# Mutations in a minibinder against a (2Fe-2S) ferredoxin domain

The target is a (2Fe-2S) ferredoxin domain-containing protein from a Spirochaetales bacterium.

Target sequence: MNGRKIVIEVCMGSSCFSRGNKRNLELLQEYLRQENLEHLVDLRGRLCSGSCKKGPNITIDGHLYSGVTPSLLKTLLETLRNGKGTEHG

Starting binder sequence: SNMSPRDRATAAVMLQAVVATAAEHIGEPPEYSVKELKEKSGKEMISIFRKSAAKLGDEYRKDVDIHWKEFRKLVGND

In silico complex, binder last:
């Protein structure tokens, strides 16, 4: 039973969505499907009341990442695939 | 409501954002997961969007309006 999923929350507020998180969301979903990681991730969206921080935001397992580019997203996802980084190694 | 699988997956997360934000606003767990929303018809998704958005206050109105327009591009105008 996979009761412990990694929560990824994509900011869907208008600023984040239009500045890159629509693309980031598509890339995220493609990566999880292609790498057979969907069972490990609880993917969520969230609106903000127009007071989102500048740049697109994504939270992974409680850690906020701002200004997420496709390159940064790929790096973060590869870290998840290999575990949480330092301890999995 | 002829969504491609890619568009359906994106629409489901967009809708879940509204569902989850509305639920948080009233102190409840979200009624639907992304997986559950992927299985809904476009008409059902639109109904869920309207119901969830109605729970949100005026401070979300701008984001809801923009989100609705982008969501409808994916779901179509059934």

All structures here, and every gain or loss in binding, are computed predictions that no measurement has checked.

## 1. Binder positions 13 and 70

The first mutant has methionine in place of Val13 and leucine in place of Glu70. The modelled interaction is weaker than for the starting design, which remains the reference.

Val13, in the binder's first helix, rests against the target's Leu25 and Leu43. Methionine keeps both contacts and reaches Arg44. Glu70, in the fourth helix, lies against the target's Phe17 and forms a salt bridge with its Lys22, whereas leucine cannot pair with a charge and only grazes the ring. Binder Ala9 also loses its backbone hydrogen bond to target Gln29, and binder Ala17 its contact with target Leu47. The missing salt bridge is a plausible cost, though the two mutations cannot be separated.

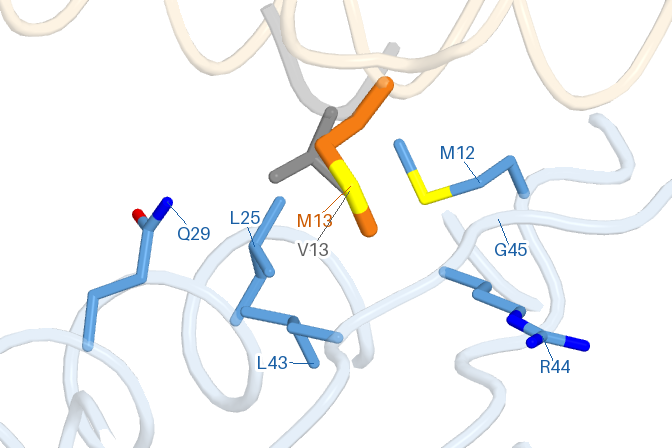
Methionine in place of binder Val13 near target Leu25, Leu43 and Arg44, with the old side chain gray, the new one orange and target residues blue. These views use one predicted model apiece and draw its polar contacts as dashes; a bond that most other predictions lack is treated as absent in the text.

## 2. Binder positions 13 and 16

With arginine in place of both Val13 and Gln16, the modelled interaction gets weaker.

Arg13 keeps valine's contacts and adds hydrogen bonds to the target's Gln29 and Leu43 backbone. Arg16 gives up glutamine's hydrogen bond to the backbone of target Gly45 and brings a positive charge close to target Arg44. The binder's Ala9 again loses its hydrogen bond, and its Ala17 loses target Met12 and Leu47. Repulsion and a less well seated helix may outweigh the new bonds.

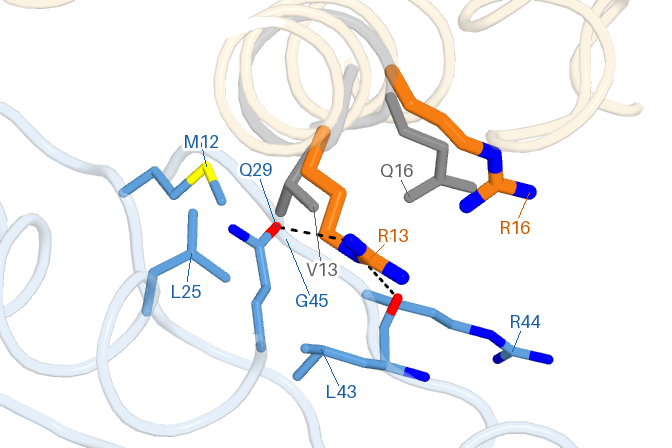
Arginine in place of binder Val13 and Gln16, with target Leu25, Gln29, Leu43, Arg44 and Gly45.

## 3. Binder positions 6 and 13

Serine in place of Arg6 and histidine in place of Val13 weaken the modelled interaction.

Arg6, early in the first helix, forms a salt bridge with target Glu30, while the short serine makes no lasting contact. His13 stays on the target's Leu25 and Leu43 and hydrogen bonds to Gln29, but binder Glu70 loses both its partners. All three larger residues at position 13 come with the loss of binder Ala17's contact with target Leu47. Extra bulk may therefore disturb the helix, although each comes with a second mutation.

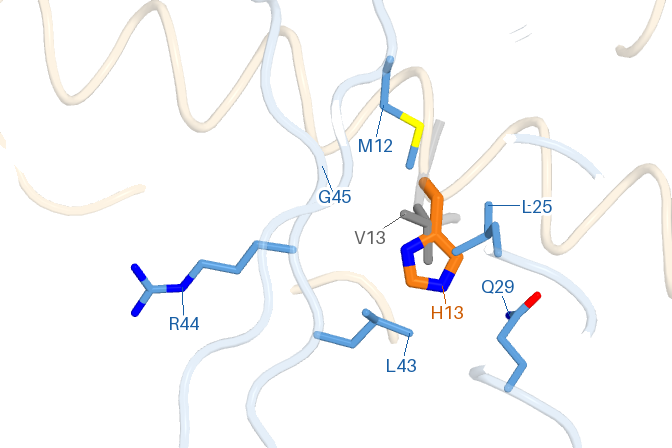
Histidine in place of binder Val13, with target Leu25, Gln29 and Leu43.

## 4. Binder positions 9 and 70

This mutant carries histidine in place of Ala9 and aspartate in place of Glu70. Its modelled interaction is weaker than the reference's.

The backbone hydrogen bond between binder Ala9 and target Gln29 disappears, and histidine hardly meets that residue. Asp70 retains the negative charge but loses the salt bridge to target Lys22 and most of the contact with Phe17. Being one carbon shorter than glutamate, it probably lacks the reach.

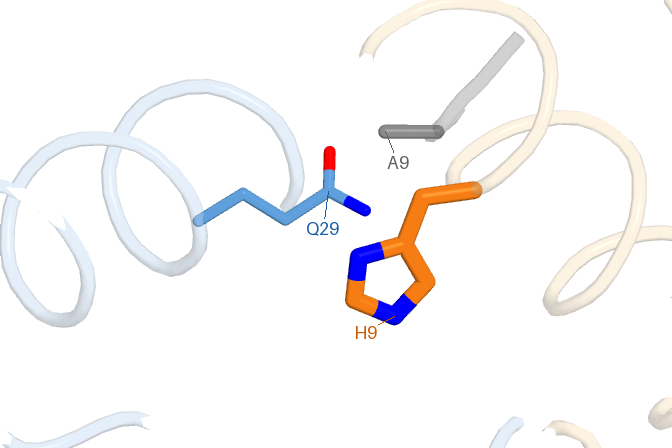
Histidine in place of binder Ala9, beside target Gln29.

## 5. Binder positions 14 and 38

The modelled interaction gets weaker with tryptophan in place of Met14 and glutamate in place of Lys38.

Tryptophan sits against the target's Met12 and Phe17, as methionine does. Position 38, in the second helix, has no stable contact with either side chain. Binder Val13 gains target Met12 and binder Asp63 gains target Leu47, but the binder's Glu70 loses Phe17 and its salt bridge. The large indole may crowd Glu70 away from the Phe17 they share, though an indirect effect of the charge reversal is also possible.

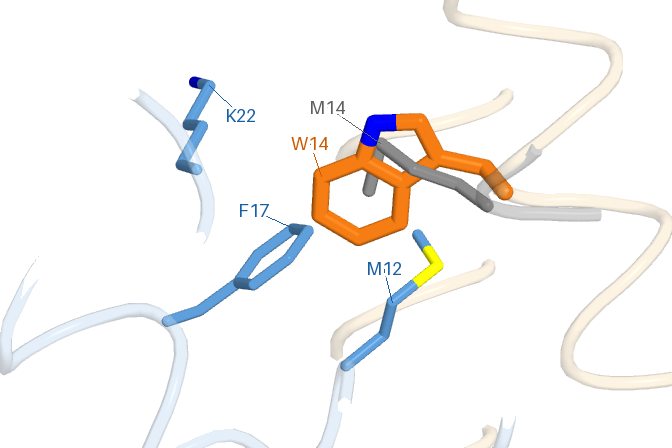
Tryptophan in place of binder Met14, with target Met12, Phe17 and Lys22.

## 6. Binder positions 9 and 70

Glutamine in place of Ala9, together with isoleucine in place of Glu70, gives a weaker modelled interaction.

Gln9 leans on target Gln29 without the backbone hydrogen bond. Ile70 holds on to target Phe17 but offers Lys22 no charge. Binder Arg6 gains target Glu26, and binder Val13 trades target Leu43 for Met12. Every replacement of Glu70 has lost the salt bridge, which suggests that both length and charge count here.

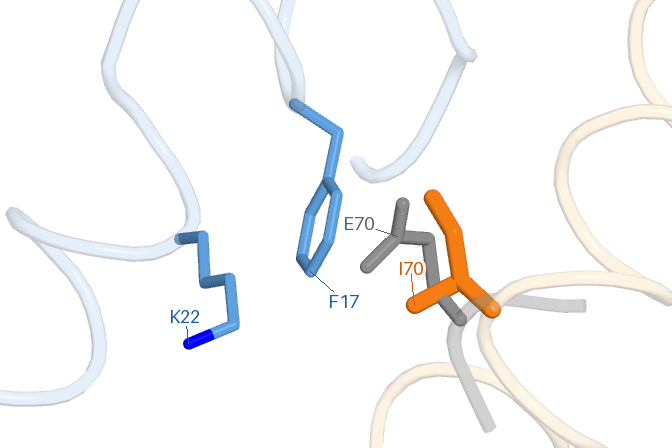
Isoleucine in place of binder Glu70, with target Phe17 and Lys22.

## 7. Binder positions 16 and 30

With asparagine in place of Gln16 and valine in place of Pro30, the modelled interaction gets stronger. This mutant becomes the reference, and both mutations carry forward.

Asn16 makes the same hydrogen bond to the target's Gly45 backbone as glutamine. Position 30 is in a loop and has no persistent target contact before or after. The contacts do not explain the gain. A shorter amide may give up less freedom on binding, or the loop may settle differently.

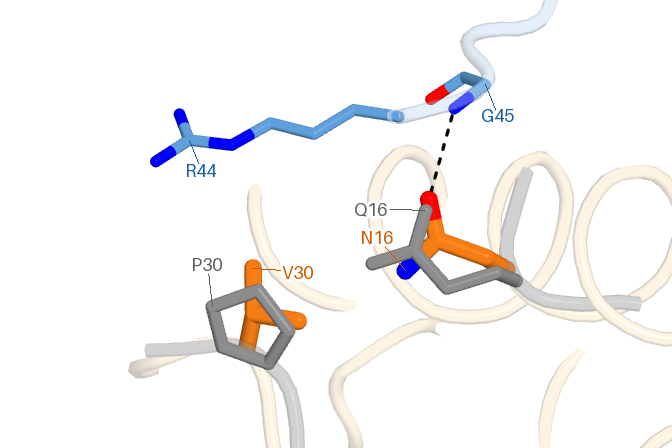
Asparagine in place of binder Gln16 and valine in place of Pro30, with target Arg44 and Gly45.

## 8. Binder positions 17, 24, 59 and 60

This mutant has aspartate in place of both Ala17 and Glu24, serine in place of Glu59 and methionine in place of Tyr60. The modelled interaction becomes far weaker.

No reliable bound arrangement is predicted, so only the old contacts are available. Ala17 nestles among the target's Met12, Gly45, Arg46 and Leu47, and Glu24 pairs with Arg46. In a binder loop, Glu59 touches target Ser49 and Tyr60 covers Leu47, Cys48 and Ser49. Burying a charge in alanine's tight space is likely costly, but any of the four mutations could contribute.

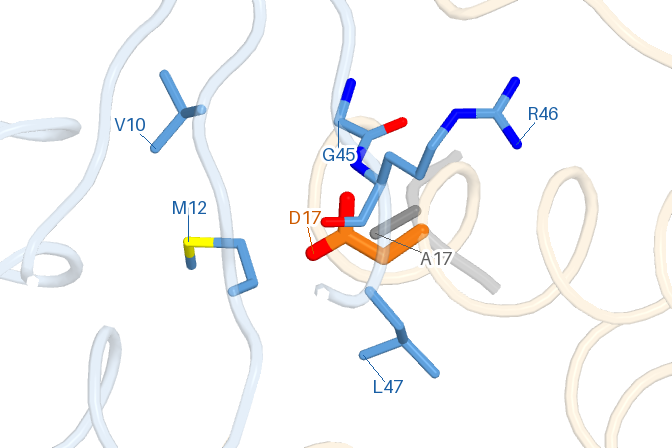
Aspartate in place of binder Ala17, with target Met12, Gly45, Arg46 and Leu47.

## 9. Binder positions 51 and 66

Arginine in place of Lys51 and phenylalanine in place of Ile66 leave the modelled interaction essentially unchanged. Neither is kept.

Position 51, in the third helix, makes no regular contact in either form. Ile66, in the fourth, touches target Ser14, and phenylalanine extends this to Phe17. There seems to be room for a larger hydrophobic group, but the added contact brings no evident benefit in this pair.

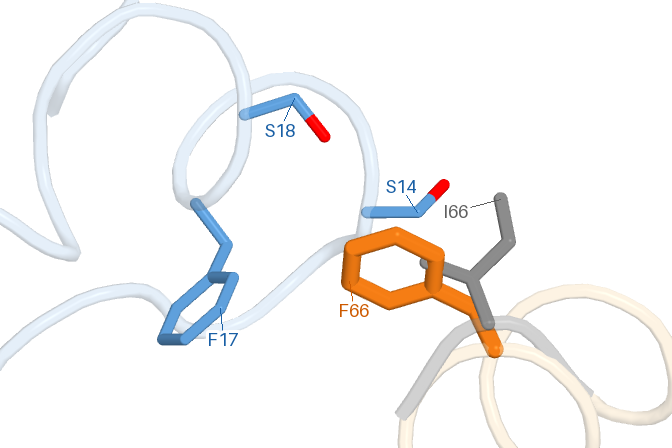
Phenylalanine in place of binder Ile66, with target Ser14, Phe17 and Ser18.

## 10. Binder positions 17 and 67

Leucine in place of Ala17 and asparagine in place of His67 make the modelled interaction much weaker.

The binder can no longer be placed with confidence. In the reference, His67 hydrogen bonds to the backbone of target Met12 and lies against Met12 and Leu47, both of which binder Ala17 also touches. Leucine may be too large for this close fit, although this mutant alone cannot apportion the loss.

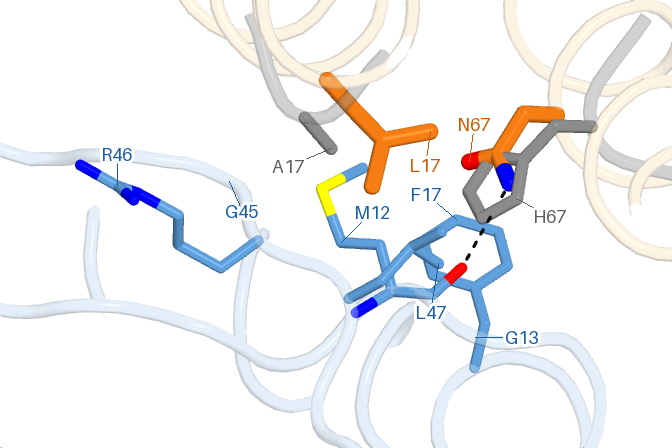
Leucine in place of binder Ala17 and asparagine in place of His67, with target Met12, Gly45, Arg46 and Leu47.

## 11. Binder positions 34 and 63

The modelled interaction weakens sharply with tryptophan in place of both Val34 and Asp63.

Again no dependable complex emerges. Val34, in the second helix, only brushes the target's Leu43 and Arg44. Asp63, in the fourth, fits against the target's Gly13 and Ser14 and hydrogen bonds to both the backbone and side chain of Ser14. Tryptophan cannot reproduce a carboxylate's bonding, and its bulk could clash at either position.

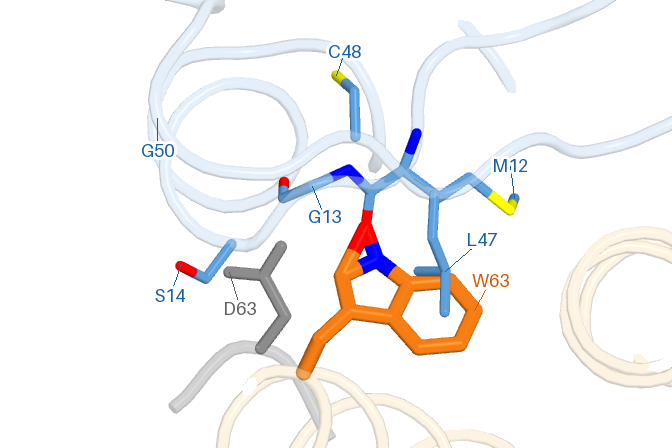
Tryptophan in place of binder Asp63, with target Gly13, Ser14, Leu47 and Cys48.

## 12. Binder positions 9, 14, 16 and 63

Here the binder has leucine in place of Ala9, phenylalanine in place of Met14, aspartate in place of Asn16 and serine in place of Asp63. The result is a far weaker modelled interaction.

Leu9 touches target Gln29 but loses the hydrogen bond. Phe14 preserves methionine's contacts, and Asp16 keeps the bond to target Gly45 while adding contact with Arg44. Ser63 loses the hydrogen bonds to target Ser14 and only skims that residue and Cys48. This is the most conspicuous loss and may be the main cause, but it is not tested alone.

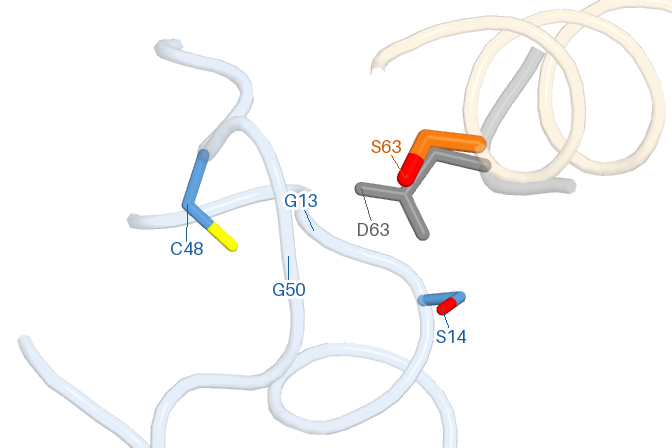
Serine in place of binder Asp63, with target Gly13, Ser14 and Cys48.

## 13. Binder positions 20 and 21

With proline in place of Ala20 and serine in place of Thr21, the modelled interaction gets much weaker.

Ala20's light contact with target Gly45 disappears. Ser21 still touches target Leu47 but lacks threonine's hydrogen bond to its backbone, and binder Asn16 loses its bond to Gly45. Proline has no amide hydrogen to continue a helix, so it may distort the stretch that presents both bonding groups.

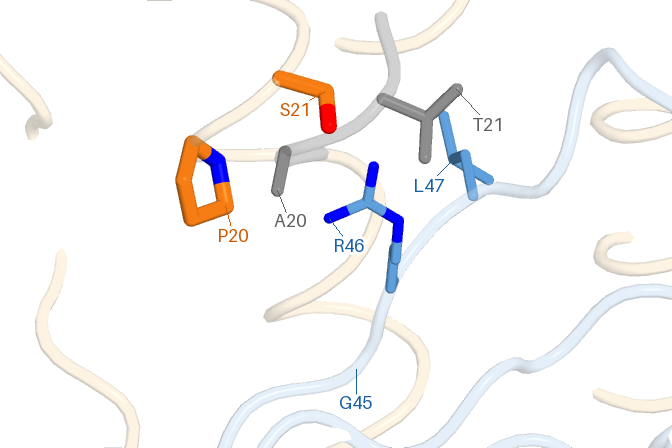
Proline in place of binder Ala20 and serine in place of Thr21, with target Gly45, Arg46 and Leu47.

## 14. Binder positions 66 and 67

Methionine in place of Ile66 and asparagine in place of His67 strengthen the modelled interaction. Both join the reference.

Met66 reaches target Phe17 as well as Ser14. Asn67 keeps the hydrogen bond to the target's Met12 backbone while giving up histidine's packing, and binder Asp63 gains contact with target Leu47. Phe66 also reached Phe17 without a gain, so methionine's flexibility or the smaller residue at 67 may matter more than that contact. Since Asn67 is tolerated here, Leu17 is the likelier cause of the loss in mutant 10.

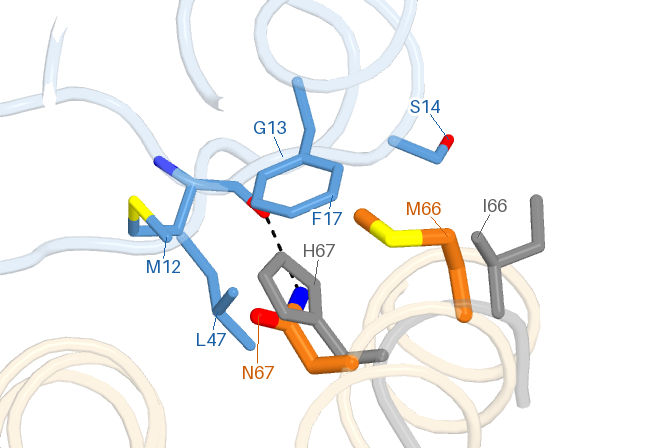
Methionine in place of binder Ile66 and asparagine in place of His67, with target Met12, Ser14, Phe17 and Leu47.

## 15. Binder positions 6, 9, 16 and 24

This mutant combines tryptophan in place of Arg6, leucine in place of both Ala9 and Asn16, and aspartate in place of Glu24. Its modelled interaction is far weaker.

In the current reference, Arg6 sits near the like charge of target Arg33. Tryptophan instead spreads over the target's Glu26, Gln29 and Glu30. Leu9 and Leu16 touch target Gln29 and Arg44 respectively, but the hydrogen bonds at both positions vanish. Asp24 loses the salt bridge to target Arg46, and the binder shifts. Hydrophobic bulk appears to be a poor substitute for these polar links.

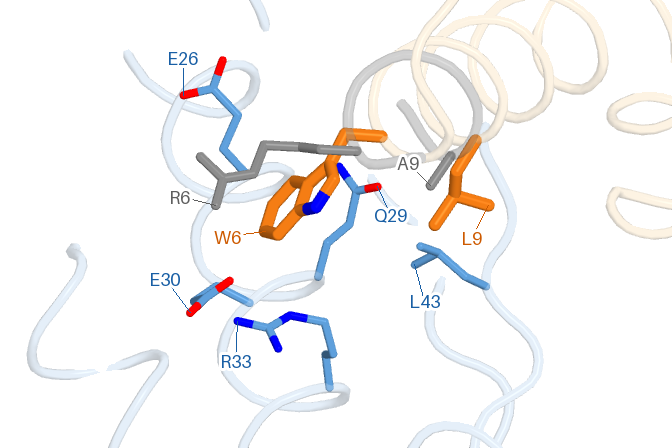
Tryptophan in place of binder Arg6 and leucine in place of Ala9, with target Glu26, Gln29, Glu30 and Arg33.

## 16. Binder positions 6, 25, 69 and 71

The binder now has lysine in place of both Arg6 and His25, arginine in place of Lys69 and leucine in place of Phe71. The modelled interaction gets stronger, and all four mutations are kept.

Lys6 rests on target Glu26, and the close approach to Arg33 is gone. The other three positions have no consistent target contact before or after, while binder Met14 loses target Phe17. Relief of charge repulsion may help, but so may changes within the binder that the contacts do not reveal.

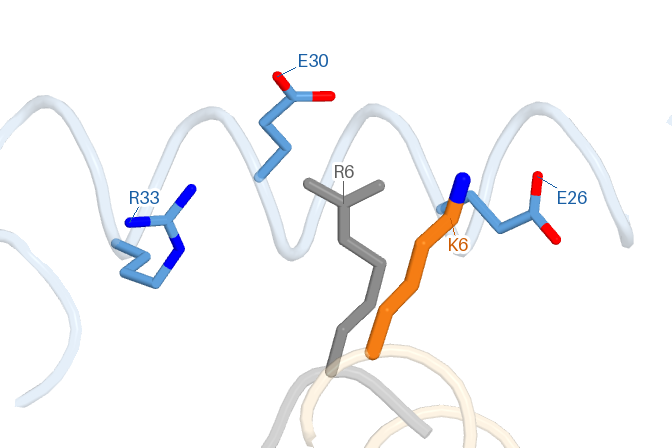
Lysine in place of binder Arg6, with target Glu26, Glu30 and Arg33.

## The best design and what the target favors

The best design combines the mutations of mutants 7, 14 and 16. Its modelled interaction is far stronger than the starting design's, and its interface is predicted with confidence.

Final binder sequence: SNMSPKDRATAAVMLNAVVATAAEKIGEPVEYSVKELKEKSGKEMISIFRKSAAKLGDEYRKDVDMNWRELRKLVGND

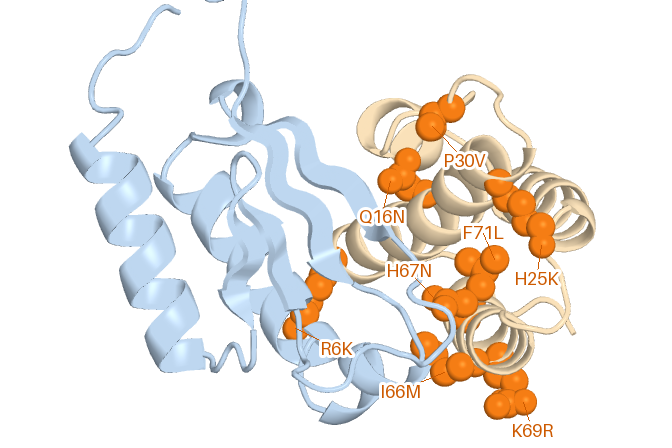
The final complex, with the target pale blue, the binder pale orange and side chains that differ from the start as orange spheres.

Every mutant changes several residues, so preferences at single positions are inferences. Along the binder's first helix, the predictions favor compact side chains: Ala9 beside target Gln29, Val13 on target Leu25 and Leu43, and especially Ala17 between target Met12 and the Gly45 to Leu47 stretch. Asn16 and Thr21 supply hydrogen bonds to the backbone of that stretch. Flexible Met14 covers target Met12, and Lys6 fits beside target Glu26.

On the binder's other contact surface, Tyr60 covers target Leu47 and Ser49, while Asp63 and Asn67 bond to the target backbone at Ser14, Ser49 and Met12. Met66 lies against target Ser14 and Phe17, and position 70 appears to need glutamate's length and charge to reach target Lys22.

The predictions disfavor bulk or charge at binder position 17, larger residues at 9 and 13, proline in the middle of the first helix, and positive charge close to target Arg44 or Arg33. Overall they favor keeping the backbone hydrogen bonds and the Glu70 salt bridge over adding hydrophobic surface at their expense.